Nanobody variants against a TonB family protein

The target is a TonB family protein from Spongiibacter pelagi: MAESKCPHDQGIYCPDIEAPRVTELKEGTVQIKYTVLPSGSVSDIEVLESTGDPRWVQAVTGTVHLWKYKKSQKEYKQEFKFSAVLGP

The starting nanobody, numbered sequentially rather than by an antibody scheme: QVQLAESGGGLVQAGGSLRLSCAASGRTSSLVSLGWFRQAPGKERDFVAGINLYLDKTYYADSVKGRFTITRDNYKNTLYLQMDSLKPEDTAVYYCKGLTFDEETEEASDVWGQGTLVTVSS

All structures and effects on binding here are computed predictions, not measurements.

1. The first candidate combines S33W in CDR1 with Y54D in CDR2. In the starting design, our initial reference, S33 hydrogen-bonds to target H65 and the backbone of target G62, while Y54 lies against target P20, R55 and Q58. As far as predicted binding goes, the pair is severely detrimental. No reliable complex emerges. Tryptophan probably cannot fit so close to the target helix, and aspartate gives up a broad ring surface, so either could be responsible.

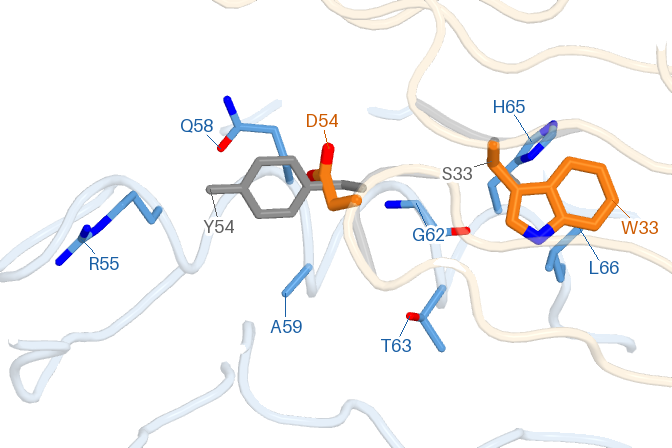
Binder S33W and Y54D near target R55, Q58, G62 and H65, with old side chains gray, new ones orange and target residues blue. These views use one predicted model apiece and draw its polar contacts as dashes; the description keeps to bonds found in a majority of the models.

2. Next come S33N and G50S, changing the hydrogen-bonding serine and a CDR2 glycine that only grazes target L66. If you make these replacements, predicted binding drops sharply. The model cannot place the nanobody with any certainty. Both add only a little bulk, which suggests limited room along this helix, though their effects cannot be separated.

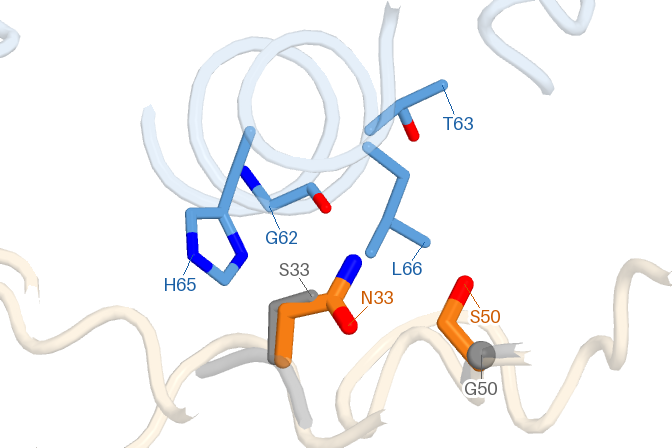
Binder S33N and G50S near target G62, H65 and L66.

3. Y54D is now paired with D110G in CDR3. Besides the tyrosine, this removes an aspartate that touches target S43 and hydrogen-bonds to the backbone of target D44, close to that residue's own negative charge. Predicted binding under these replacements is badly impaired, with no dependable binding mode. Any relief of charge repulsion presumably fails to pay for losing the hydrogen bond, the ring, or both.

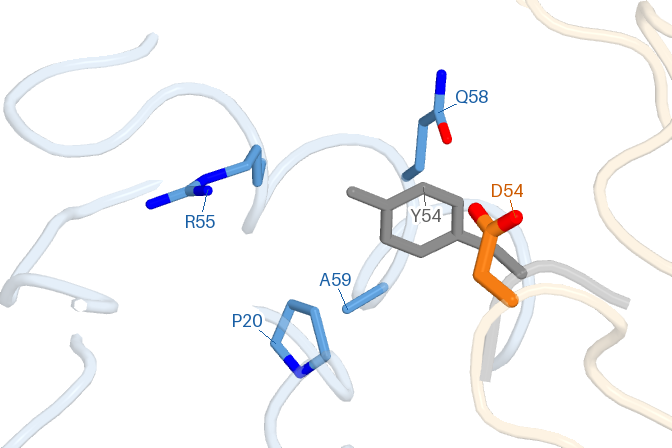
Binder Y54D beside target P20, R55, Q58 and A59.

4. This candidate carries F101L and A108L, both in CDR3. F101 rests on target V57 and Q58, and A108 on target I45. The predicted call is improved binding, and this becomes the reference. L101 keeps the phenylalanine's partners, while L108 reaches beyond I45 to target E46 and T61. Filling space beside an isoleucine with a larger aliphatic group is a plausible explanation, but neither leucine is tried alone.

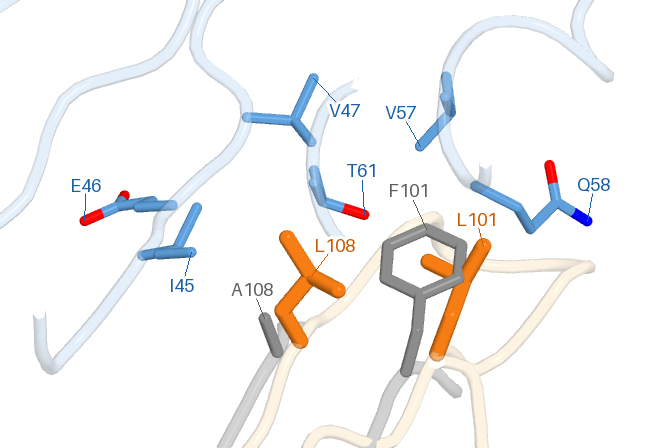
Binder F101L and A108L against target I45, E46, V57, Q58 and T61.

5. S33K and Y54R put long, positive side chains in place of the serine at target G62 and H65 and the tyrosine, which now touches target P20 and Q58. This binder is predicted to be far weaker than the reference. It finds no convincing position on the target. Lysine is probably too long for the serine's niche, and arginine would sit near target R55, another positive charge.

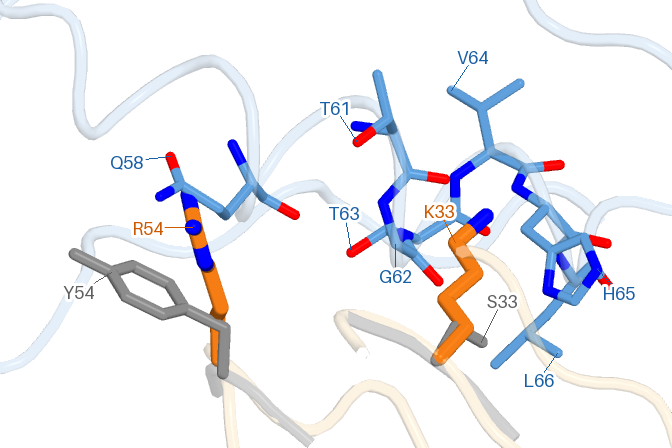
Binder S33K and Y54R near target Q58, G62 and H65.

6. E106F changes a CDR3 glutamate that only skims target V47, S50 and V57. The replacement is expected to strengthen the complex, and it joins the two leucines in the reference. The phenylalanine settles properly against those same residues. With no other change involved, the gain belongs to this position, most likely because a hydrophobic ring covers valines better than a carboxylate that prefers to stay in water.

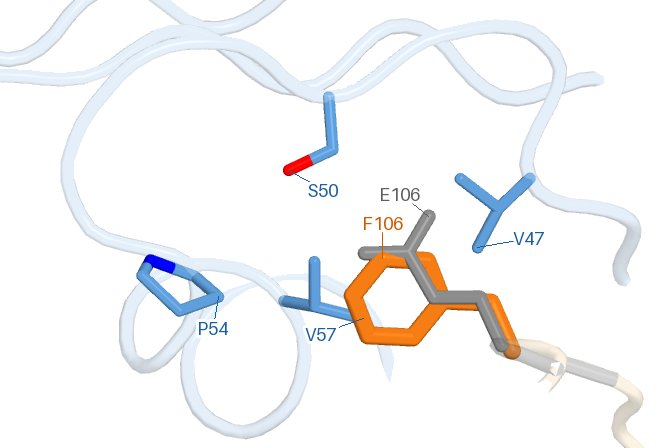
Binder E106F beside target V47, S50 and V57.

7. I51L swaps one isomer for another at a CDR2 position with only marginal contact to target L66. For predicted binding, it is detrimental. The leucine makes the same glancing contact, so the interface does not explain the loss. The branching of the side chain may matter within the nanobody itself.

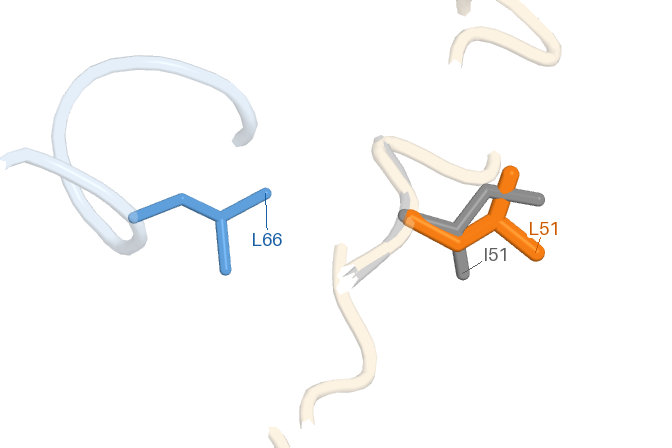
Binder I51L near target L66.

8. G50D gives a charged side chain to the glycine that brushes target L66. Make this replacement and predicted binding goes down. The aspartate does press against L66, but binder S33 loses its hydrogen bond and packing with target G62, and framework E44 loses touch with target S39. The added bulk seems to nudge the nanobody out of position, and a carboxylate is a poor partner for leucine anyway.

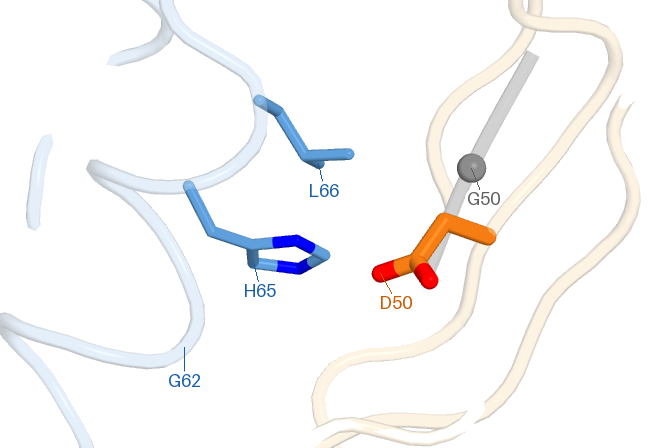
Binder G50D near target G62, H65 and L66.

9. L99S shortens a CDR3 leucine that lies against target T61 and H65. Modelled binding is heavily impaired, and the docking becomes uncertain. Since this is the only replacement, L99 looks like an anchor. A small polar serine presumably leaves that stretch of helix uncovered.

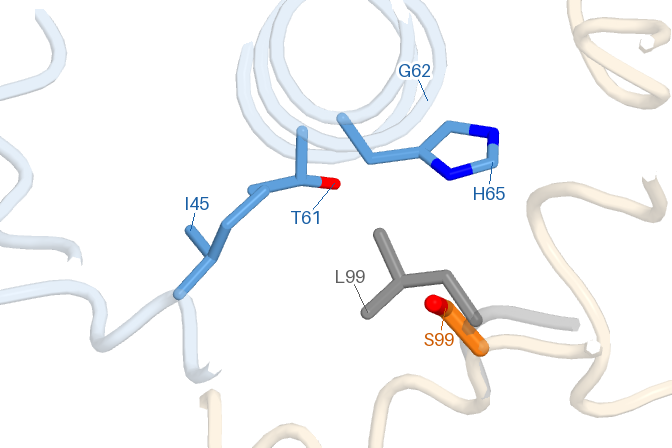
Binder L99S near target I45, T61 and H65.

10. N52K and K57R both fall in CDR2. N52 sits over target G62, hydrogen-bonding to target T63 and the backbone of target A59, and K57 forms a salt bridge with target E18. The prediction is greatly weakened binding, without a trustworthy pose. Arginine retains the charge needed at 57, so I suspect N52K, since lysine is unlikely to reproduce a short amide's hydrogen bonds.

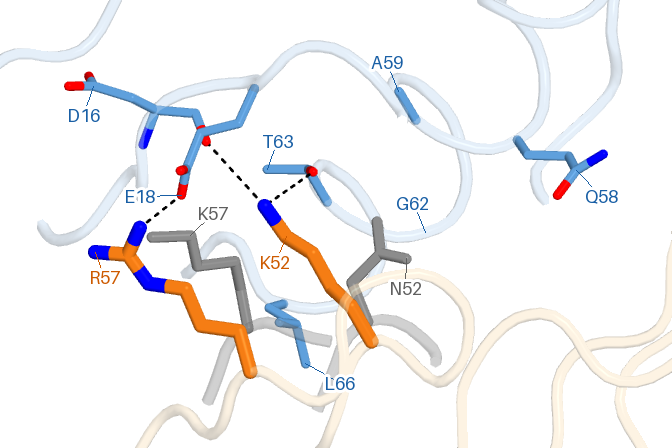
Binder N52K and K57R near target E18, A59, G62 and T63.

11. Here S33Y is combined with K97H in CDR3. Both original residues touch target H65, and K97 also hydrogen-bonds to the backbone of target V42. This binder comes out far weaker than the reference in the prediction. No well-defined complex forms. Tyrosine probably crowds the helix, and histidine may be too short to reach V42; either could suffice.

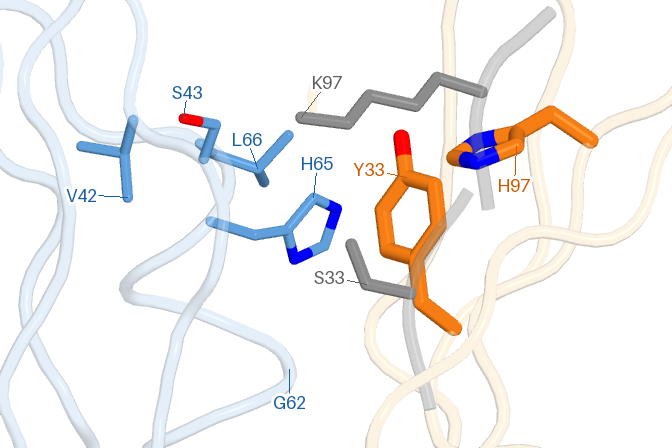
Binder S33Y and K97H near target V42, G62 and H65.

12. Y54R and K57R now appear together, replacing the ring at target P20 and Q58 and the lysine paired with target E18. They are expected to weaken the complex. R57 keeps the salt bridge, and R54 hydrogen-bonds to Q58 but leaves P20, which may account for the loss. Because the pose survives both arginines, S33K and N52K look like the main causes of the collapses in candidates 5 and 10.

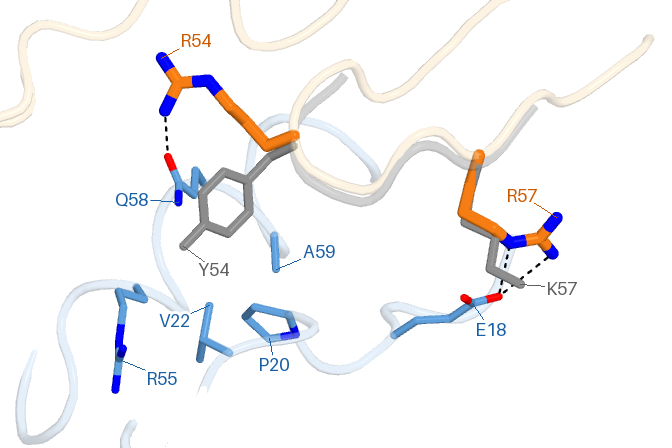
Binder Y54R and K57R near target E18, P20, R55 and Q58.

13. Y54F removes the hydroxyl from the ring at target P20 and Q58, and F106L trims the residue covering target V47, S50 and V57. In terms of predicted binding the pair is beneficial, and both replacements enter the reference. F54 now touches target R55 and A59 as well as P20 and Q58, whereas L106 retains only V47. The ring may seat more snugly without its hydroxyl, but we cannot tell whether F106L helps or is merely tolerated.

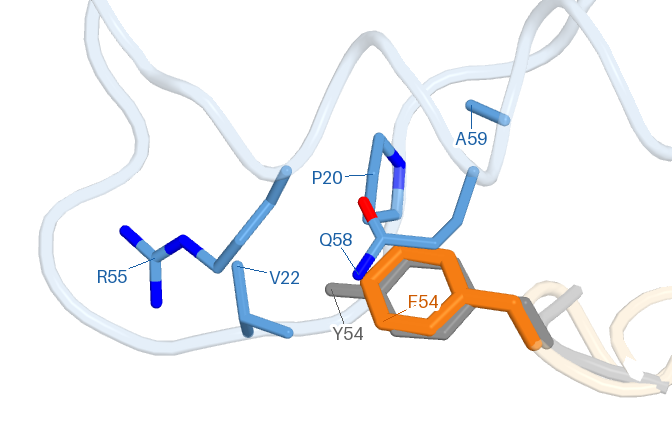
Binder Y54F against target P20, R55, Q58 and A59.

14. G98L and L99W enlarge adjacent CDR3 residues. G98 hardly reaches target H65, while L99 in this reference nestles against target I45, T61 and H65. With these replacements, predicted binding falls steeply, and the model offers no credible arrangement. Tryptophan may overfill the site, or the loop may need glycine's small size and flexibility.

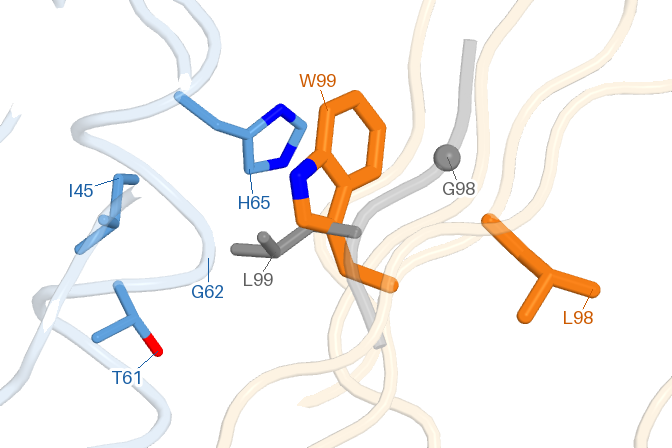
Binder G98L and L99W near target I45, T61 and H65.

15. G98Q and L99F change the same glycine beside target H65 and the same leucine on target I45, T61 and H65. Predicted binding is severely impaired, again without a settled pose. The smaller aromatic brings no rescue, but since the glycine is also lost, this does not prove that position 99 excludes rings.

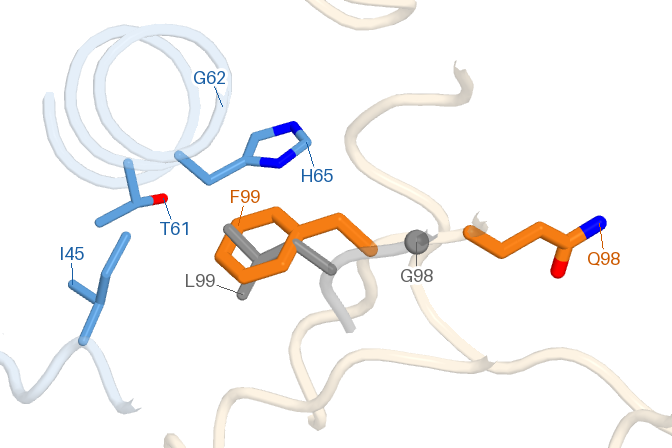
Binder G98Q and L99F near target I45, T61 and H65.

16. N52M and L99Q make a polar position nonpolar and a nonpolar one polar. N52 hydrogen-bonds to target A59 and T63, and L99 covers target I45, T61 and H65. The call is much weaker predicted binding, with the nanobody's placement unresolved. Methionine cannot supply the amide's hydrogen bonds, and glutamine likely suits the leucine's site poorly, so both may contribute.

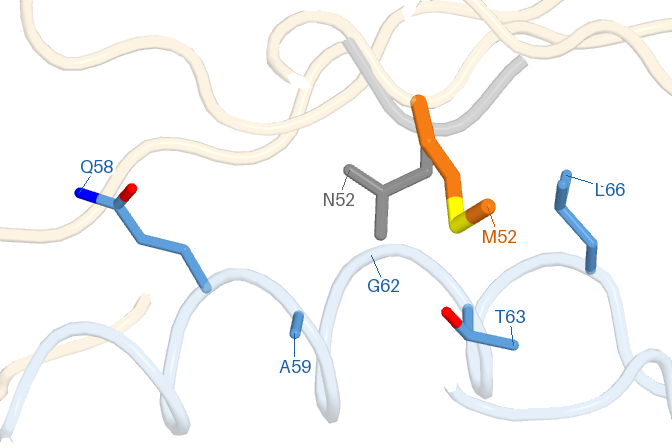
Binder N52M near target A59, G62 and T63.

The best design overall is candidate 13, which carries Y54F, F101L, E106L and A108L relative to the start. It is predicted to bind far better than the starting nanobody, and its modelled interface is a confident one.

Its sequence: QVQLAESGGGLVQAGGSLRLSCAASGRTSSLVSLGWFRQAPGKERDFVAGINLFLDKTYYADSVKGRFTITRDNYKNTLYLQMDSLKPEDTAVYYCKGLTLDEETLELSDVWGQGTLVTVSS

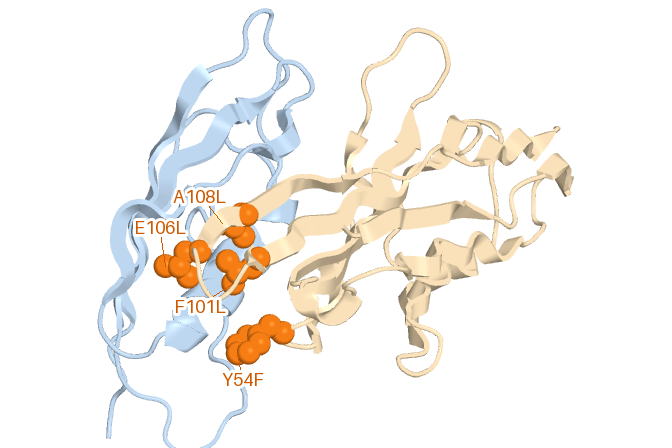
The final complex, with the target pale blue, the binder pale orange and side chains that differ from the start as orange spheres.

What the predictions favor is a close, largely unchanged fit along the target helix around G62, with hydrophobic coverage on either side. At that centre the binder needs small, well-placed side chains: S33 and N52 for hydrogen bonds, glycine at 50, and L99 against target T61 and H65. Every candidate that alters one of these fares worse, although only 50 and 99 are changed alone. Binder G98 and I51 are also best left as they are.

The predicted gains lie on the flanks. They favor phenylalanine at binder 54 over target P20 and A59, leucines at 101 and 108 against target V57 and I45, and a hydrophobic residue at 106 facing target V47. The modelled interface also retains binder K57 paired with target E18, D46 with target K68, K97 and D110 bonded to the target backbone, and F47 and Y59 against target Y13 and L66, though none is tested in isolation. Avoid extra bulk against the central helix, charge at 54, and polar residues at 99.